# Fitting a minibinder to a MoaC domain

The target is a molybdopterin cofactor biosynthesis C (MoaC) domain-containing protein from Pseudomonadota: MSLTHFKNKNKDVEMVDISKKNKSSRIAEAESFIKISHDLYKILLEDEKLFNNLCHTAKIAGILAAKNTSSQIPLTHHVPLDHVTINFILKNKCYIYLKSSIKTKYATGLEIEALNCISTAAITIFDMLKSYKKEIIIENIKLIKKRGGKNNIG

The starting binder has 64 residues: SFEEFFEAADEIFPDDKLTVVYDEDGEPDELVYESVNVSYDDVLYLFGRLKQAHREDLERRRRQ

In silico complex, binder last:
Amino acid sequence: MSLTHFKNKNKDVEMVDISKKNKSSRIAEAESFIKISHDLYKILLEDEKLFNNLCHTAKIAGILAAKNTSSQIPLTHHVPLDHVTINFILKNKCYIYLKSSIKTKYATGLEIEALNCISTAAITIFDMLKSYKKEIIIENIKLIKKRGGKNNIG
Amino acid sequence: SFEEFFEAADEIFPDDKLTVVYDEDGEPDELVYESVNVSYDDVLYLFGRLKQAHREDLERRRRQ
């Protein structure tokens, strides 16, 4: 078994060749949790406009990150993004839950784009909330769905 | 300004929805933000507005 993009038992690096693959409809979804203090949770719960503004800003950052993934993760192909959404839930008295969903019609999947989207959105939320000087932990960045390629997840 | 950015974001994301979920006692418990797709051009526009709002805020603080 070798690493993705590696040949000759991990001795050579090459991008996966997709020149002969047919374009297909593909979806990828990723999630993360941001653990926050109970005090910060209450602040966000009681100020819906603040939470709404937080989500708008994180959405912008996440979508830009997804689009620019091939500039950041060197062995990824440039993939057109046909549909991008990011949902947020202030949840369980101590979390902001994030979930990205990205679709394309293309010869390769979007799993790295979905992960980069959610990671950047979470970092953006961290940055916006750090002035409250409460502990904030980004947790469990995970791919939860991948469809339309050879090996589906979720 | 940031207020102008947030107004612009509300206009470009009009179908994004924020919902309050209540507990058994009728008190707010969770917030749910559901987004819809948006064009990449609109995202770039909003990013530019946000950067401009940040520059204006820094300039205002420097004058105080």

The site spans a helical face of the target, including His56, Lys59, Ile60 and Leu64, and a neighboring strand from Asp82 to Lys91. The binder lays its two helices against that face and pairs its second strand with the backbone of target Phe88 and Leu90.

All structures and binding effects here are computed, not measured. Each candidate changes the template, meaning the best binder so far, and its changes carry forward only if it ranks better.

## The loops and helices

What does P28A/V38E do in the loops? Predicted binding is improved, and this becomes the template. Binder Ala28 touches target Leu45 as the proline did. Binder Val38 only grazed target Lys59 and Ile63, whereas the glutamate forms a salt bridge with that lysine. Charge pairing may help, though neither change is tested alone.

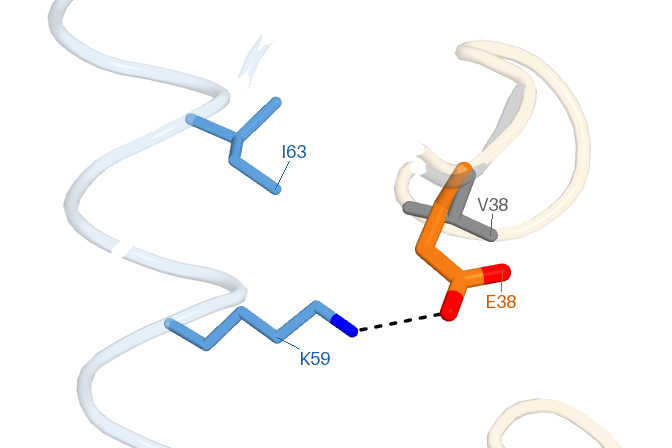
V38E beside target Lys59 and Ile63, with the old side chain gray, the new one orange and target residues blue. Each close-up shows one of several predicted models, with close polar atoms joined by dashes; the text follows the consensus of the predictions, so the two can differ.

How does F5S/D10S/F13Q fare in the first helix? It ranks far worse. The phenylalanines covered target Ile60, with binder Phe13 also reaching target His56 and Lys59. The aspartate paired with target Lys49 and hydrogen-bonded to target Asn52 and His56. None of the replacements holds a steady contact, so the helix probably loses much of its grip.

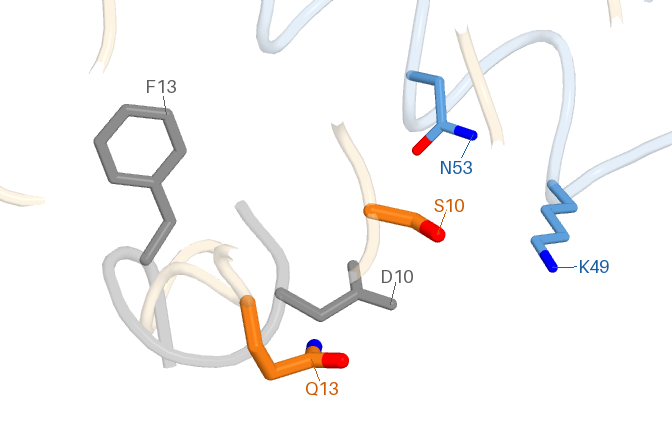
D10S and F13Q near target Lys49 and Asn53, with the old binder laid onto the new pose.

What about A9L/D29E/L44E, across both helices and the second strand? This is expected to be a much weaker binder. Its Leu9 reaches target Ile60 while its Phe5 loses that contact, suggesting crowding. Binder Glu29 lacks the aspartate's salt bridge to target Lys93, and binder Glu44 puts a charge against the target's nonpolar Leu64. Any of these could contribute.

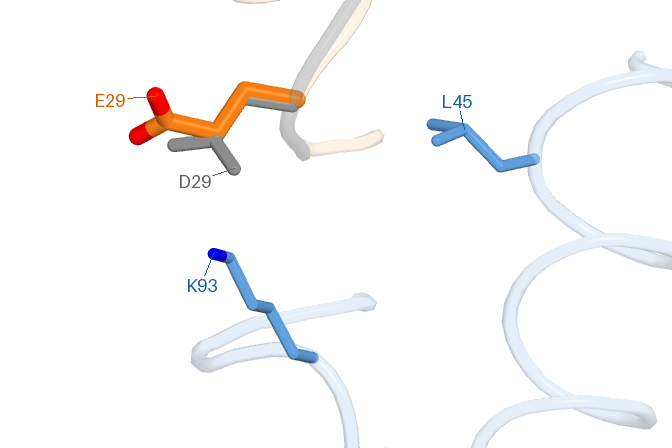
D29E with target Leu45 and Lys93.

Does S35Q/F47V, in a loop and the second helix, make a difference? Predicted binding is greatly reduced. The glutamine keeps serine's contacts and adds target Val84 and Thr85, but neighboring binder Asn37 loses its hydrogen bond to that valine's backbone. Binder Val47 retains target Leu64 and falls short of Ile60. The longer glutamine may disturb the loop, although the two effects cannot be separated.

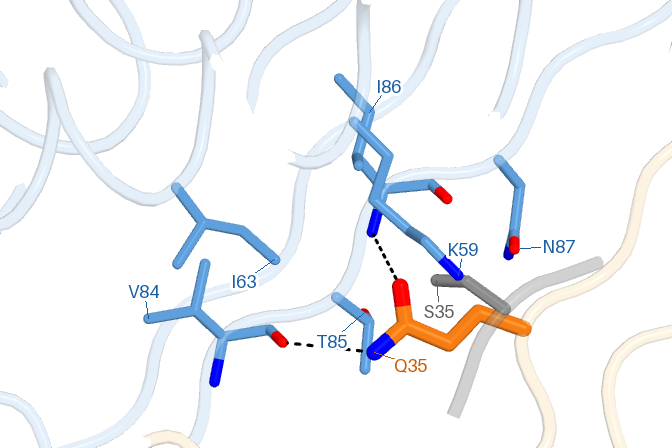
S35Q among target Lys59, Ile63 and Val84 through Asn87.

How do the loops take A28K/N37E? The candidate ranks worse. Binder Lys28 gains a salt bridge to target Glu48, while binder Glu37 hydrogen-bonds to target His83 in place of the Val84 backbone. Elsewhere, hydrogen bonds to target His56 and Asn92 disappear, and these losses may outweigh the new charge pair.

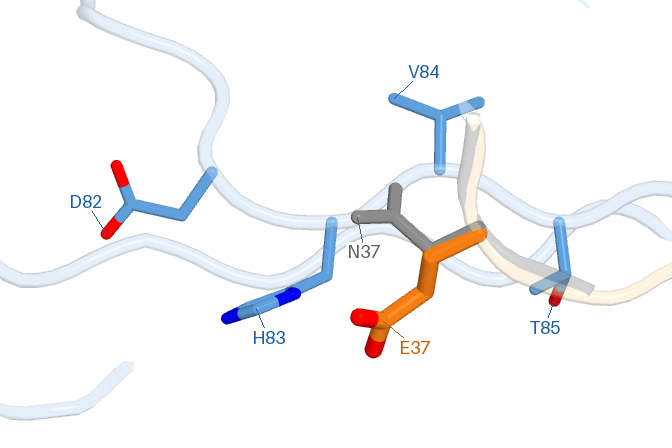
N37E beside target Asp82, His83, Val84 and Thr85.

## The strands and their neighbors

What happens with L18Y/L31E/E34D in the strands? It ranks far worse, and the binder cannot be placed reliably, so its new contacts are unknown. In the template, both leucines touch target Phe51, binder Leu31 also meets target Leu45 and Leu90, and binder Glu34 rests on target Asn87. Burying a charge at position 31 is one plausible problem.

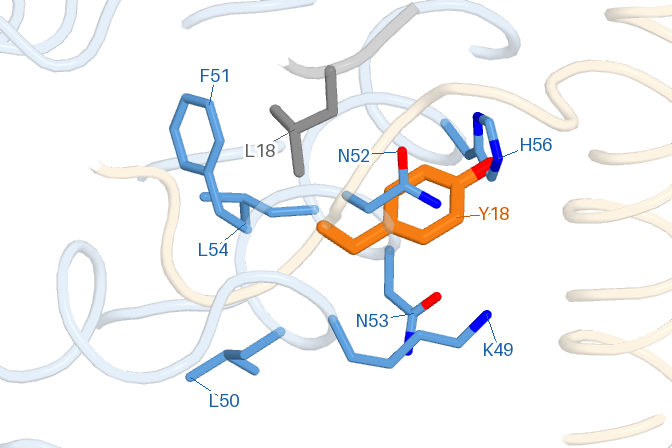
L18Y near target Lys49 through Leu54 and His56, with the variant laid onto the earlier design's pose.

And F6I/D29F/L31K? This candidate is predicted to bind much more weakly. Binder Ile6 still touches target Asn53, but binder Phe29 gives up the salt bridge to target Lys93. Binder Lys31 preserves strand pairing and finds hydrogen bonds to the target backbone, yet these may not repay the cost of a charge among target Leu45, Phe51 and Leu90.

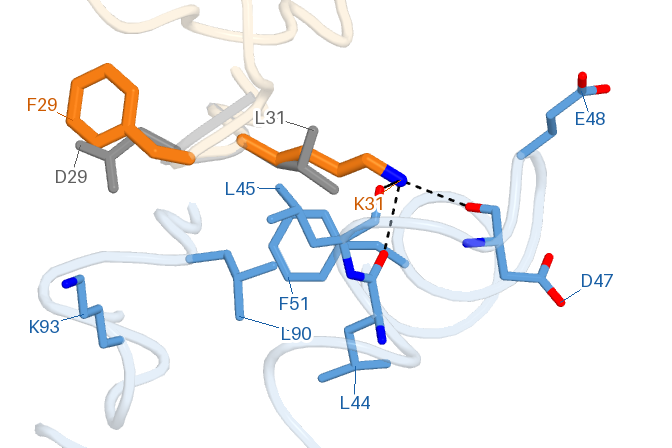
L31K and D29F with target residues including Leu45, Phe51, Leu90 and Lys93.

## Along the target's helical face

Where does F5Y/E38F land? It ranks far worse than the template. Binder Tyr5 adds a hydrogen bond to target Thr57, and binder Phe38 spreads over target Lys59, Ile63 and Val84. However, the salt bridges from binder Glu38 to target Lys59 and binder Asp10 to target Lys49 vanish. A bulky ring may suit this loop poorly, but it is not tested alone.

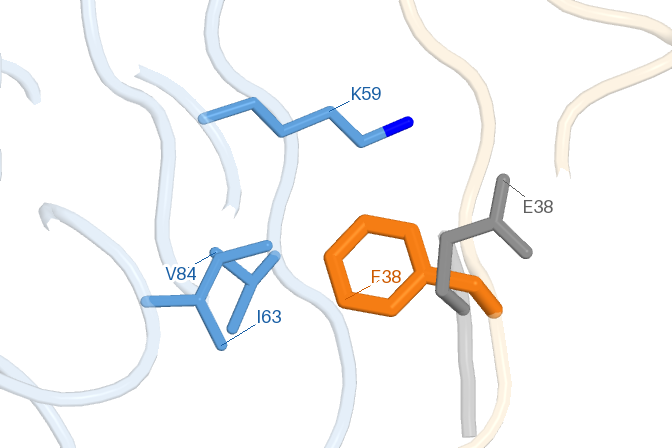
E38F with target Lys59, Ile63 and Val84.

What comes of F5A/F6Y/E27D? The candidate is predicted to bind more tightly and becomes the template. Binder Tyr6 stays against target Asn53 while its hydroxyl reaches target Thr57. Binder Ala5 lets go of target Ile60, so a ring there appears dispensable, and loop position 27 has no lasting contact either way. The new hydrogen bond is a possible contributor.

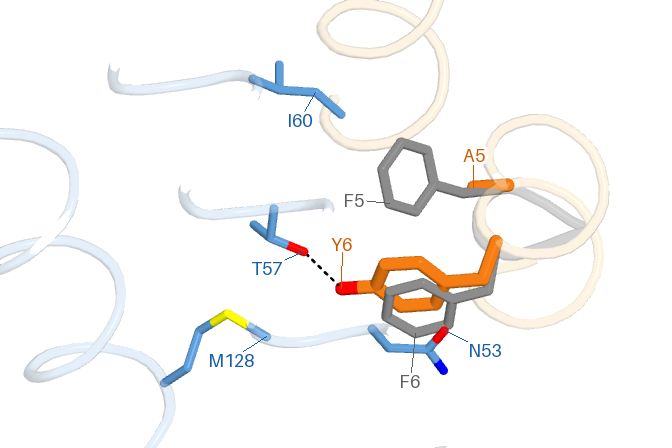
F6Y and F5A near target Asn53, Thr57, Ile60 and Met128.

How does A9S/P14A/V20T compare? Predicted binding is improved, and all three changes carry forward. Binder Ser9 hydrogen-bonds to target His56 as binder Asp10 stops doing so. On the first strand, binder Thr20 bonds to target Glu48, which valine only brushed. Small hydroxyl groups seem to suit these polar partners, though the loop alanine, with no steady contact, could also matter.

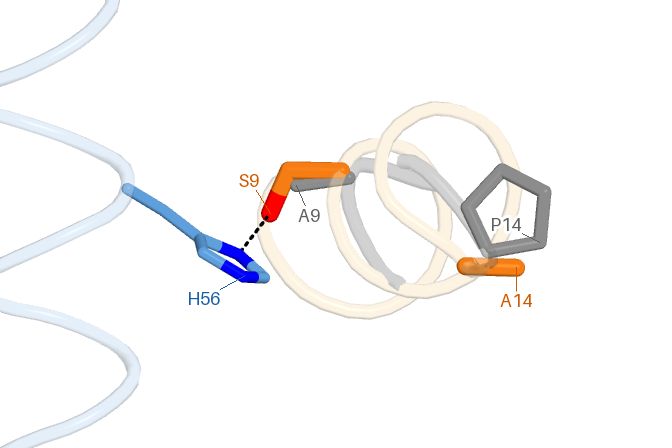
A9S and P14A with target His56.

What if S9A/Y40F removes a hydroxyl from each helix? Predicted binding is essentially unchanged, so the template stays. Binder Ala9 rests on target His56 without the hydrogen bond, and binder Phe40 covers target Leu64 and Lys67 as tyrosine did. Neither hydroxyl looks essential.

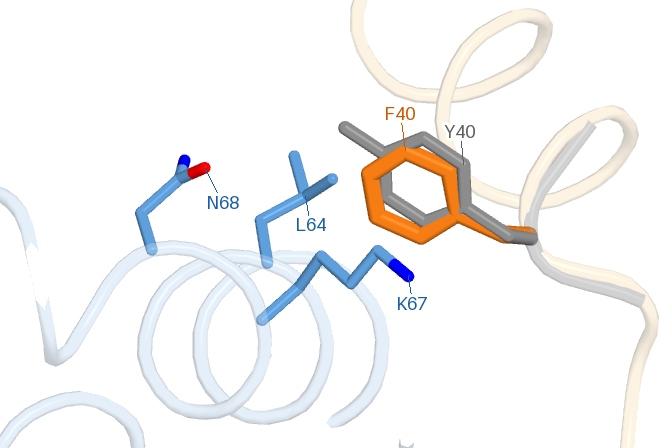
Y40F beside target Leu64, Lys67 and Asn68.

What is the effect of F13P/A28V/V32K? A much weaker binder is expected. Its Val28 and Lys32 keep the contacts with target Leu45 and Ile89, but its Pro13 abandons target His56, Lys59 and Ile60. Binder Tyr6 and Ser9 also lose their hydrogen bonds. Proline removes the aromatic ring and may distort the first helix as well.

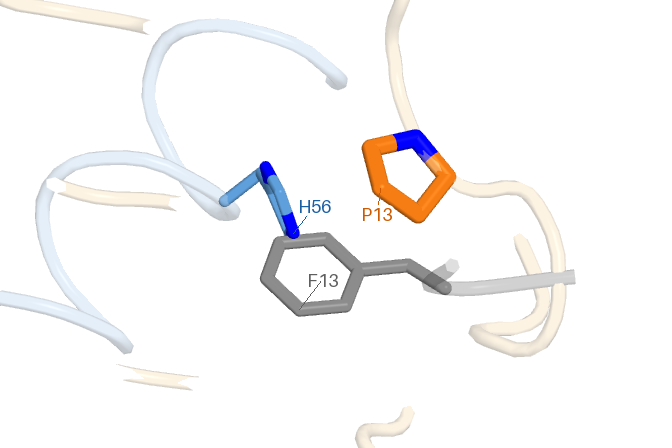
F13P near target His56, with the old binder laid onto the new pose.

## The paired strand and the rim

How does E30Q/L31M/L46Y perform? Predicted binding is sharply reduced. Binder Met31 keeps leucine's partners, while binder Gln30 loses contact with target Leu90 and the Asn92 backbone. On the second helix, binder Tyr46 extends beyond target Ile60 to His56, and binder Tyr6 loses its bond to target Thr57. A looser strand or crowding between the helices could be responsible.

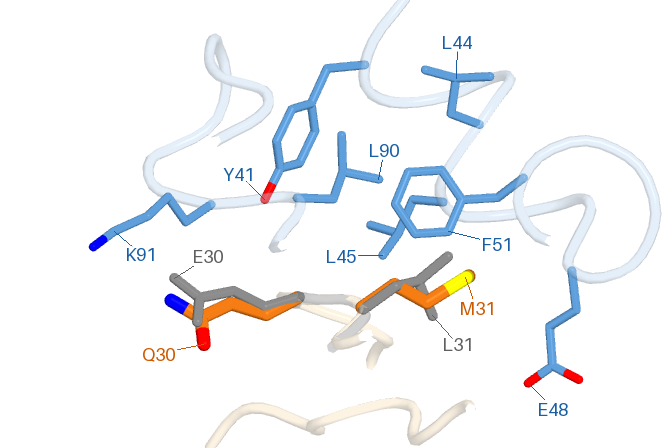
L31M and E30Q with target residues including Leu45, Phe51, Leu90 and Lys91.

Does D27E/N37D/D57Y shift anything? It ranks about level with the template. Binder positions 27 and 57 have no stable target contact before or after. The aspartate at loop position 37, similar in shape to asparagine, keeps the contacts with target His83 and the Val84 backbone.

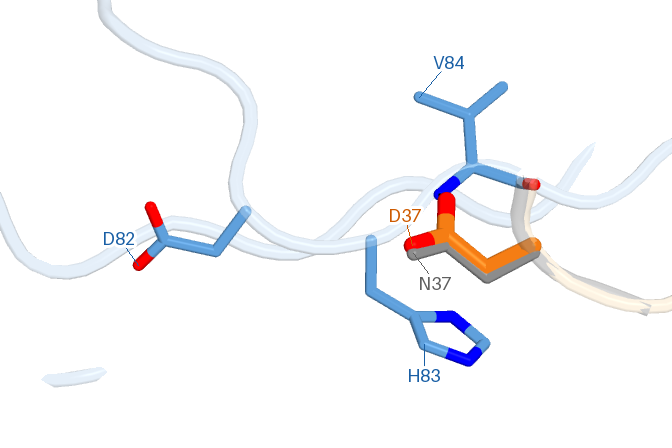
N37D beside target Asp82, His83 and Val84.

What if S9A/T20V/A28P restores three starting residues? Expected binding stays much the same. The hydrogen bonds to target His56 and Glu48 go, while proline takes alanine's place on target Leu45. This weakens the idea that those bonds explain the earlier gain.

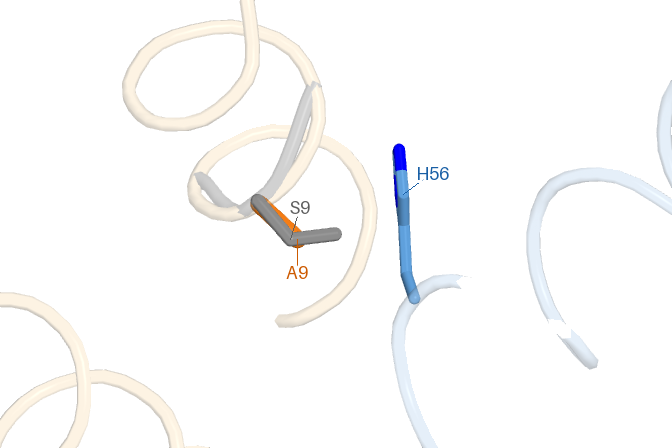
S9A next to target His56.

How about E7A/N37D/F47A? The ranking hardly moves. Binder position 7 has no regular partner, and position 37 again keeps its contacts. Binder Ala47 only skims target Ile60 and Leu64, so the ring seems unnecessary here. That casts suspicion on S35Q in the earlier S35Q/F47V, although the template differed.

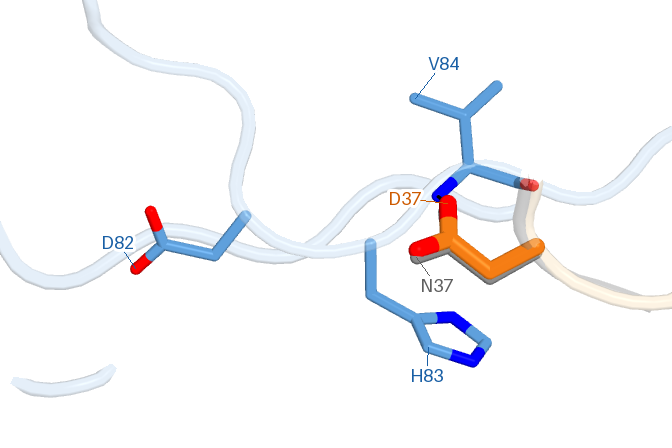
N37D with target Asp82 through Val84.

What does L31I/E34T/N37Y do? Predicted binding is about the same. Binder Ile31 preserves strand pairing and still meets target Leu45, Phe51 and Leu90, as befits a close relative of leucine. Binder position 34 remains marginal against target Asn87, and binder Tyr37 leans on target His83 without bonding to the Val84 backbone.

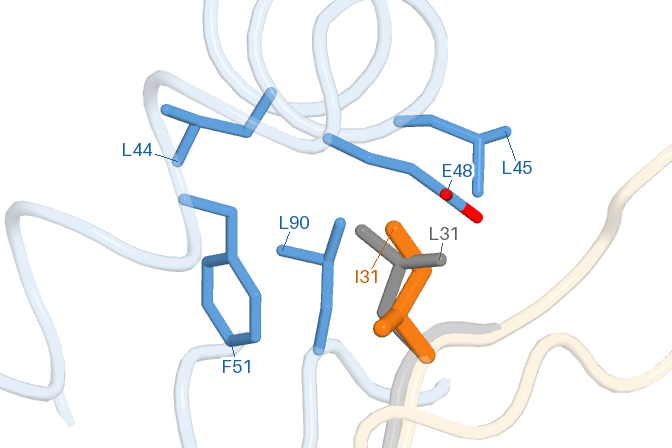
L31I among target Leu44, Leu45, Glu48, Phe51 and Leu90.

Where does Y6F/A28P/E38T rank? It roughly ties the template. Binder Phe6 drops the bond to target Thr57, the proline still touches target Leu45, and binder Thr38 replaces the salt bridge to target Lys59 with a hydrogen bond. A neutral polar partner may be enough for that lysine.

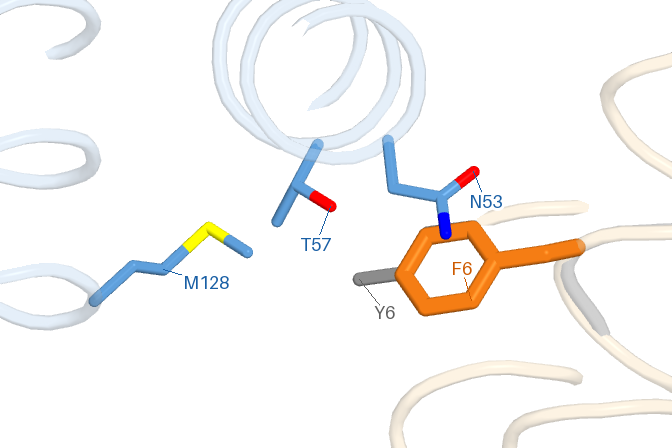
Y6F near target Asn53, Thr57 and Met128.

And what follows from A14S/T20V/F47N? The candidate is predicted to bind about as well as the template. Binder position 14 still lacks a steady contact, and binder Val20 loses the bond to target Glu48. Binder Asn47 takes the ring's place against target Ile60 and Leu64, again suggesting a tolerant position.

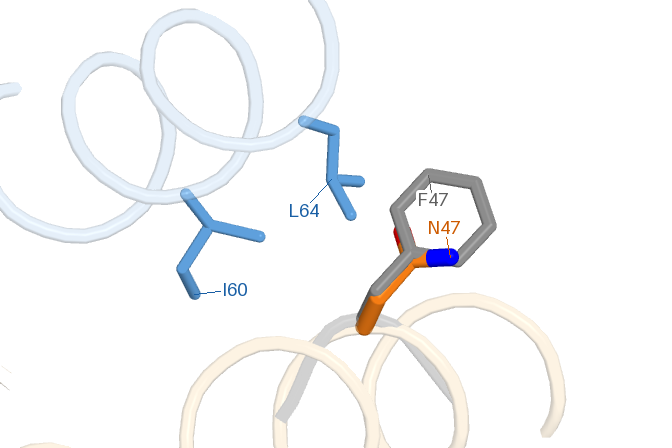
F47N beside target Ile60 and Leu64.

## The whole interface

The best design carries F5A/F6Y/A9S/P14A/V20T/E27D/P28A/V38E: SFEEAYEASDEIFADDKLTTVYDEDGDADELVYESVNESYDDVLYLFGRLKQAHREDLERRRRQ

It ranks far better than the start, and its interface is predicted with confidence.

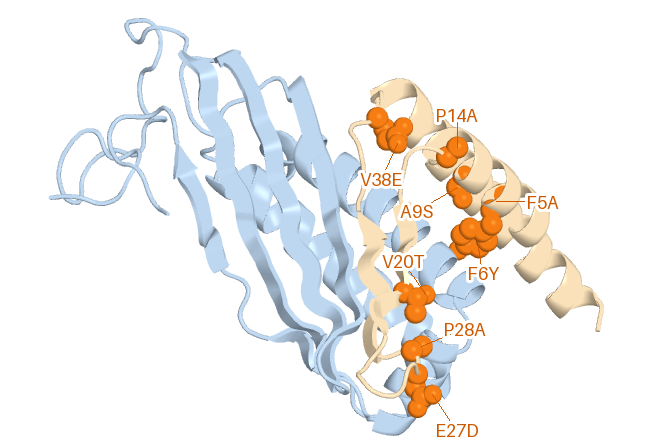
The final complex, with the target pale blue, the binder pale orange and side chains that differ from the start as orange spheres.

Because changes always come in groups, each position's preference is an inference. The predictions favor a binder strand paired with target Phe88 and Leu90, with leucine or isoleucine at binder position 31 facing target Leu45 and Phe51. They also favor keeping the binder's aromatic Phe13 over target His56, Lys59 and Ile60, along with its acidic Asp10, Asp29 and Glu30. Binder Tyr33 and Val43 sit centrally but are never varied.

Elsewhere on the binder, the predictions favor small side chains at 9 and 35 and a polar partner for target Lys59 at 38, either glutamate or threonine. Position 6 accepts phenylalanine or tyrosine, and positions 20, 37 and 47 allow some variety. The changes to avoid are a charge at 31, loss of the aromatic ring at 13, and extra bulk at 9, 35, 38 or 46, even when it adds contacts.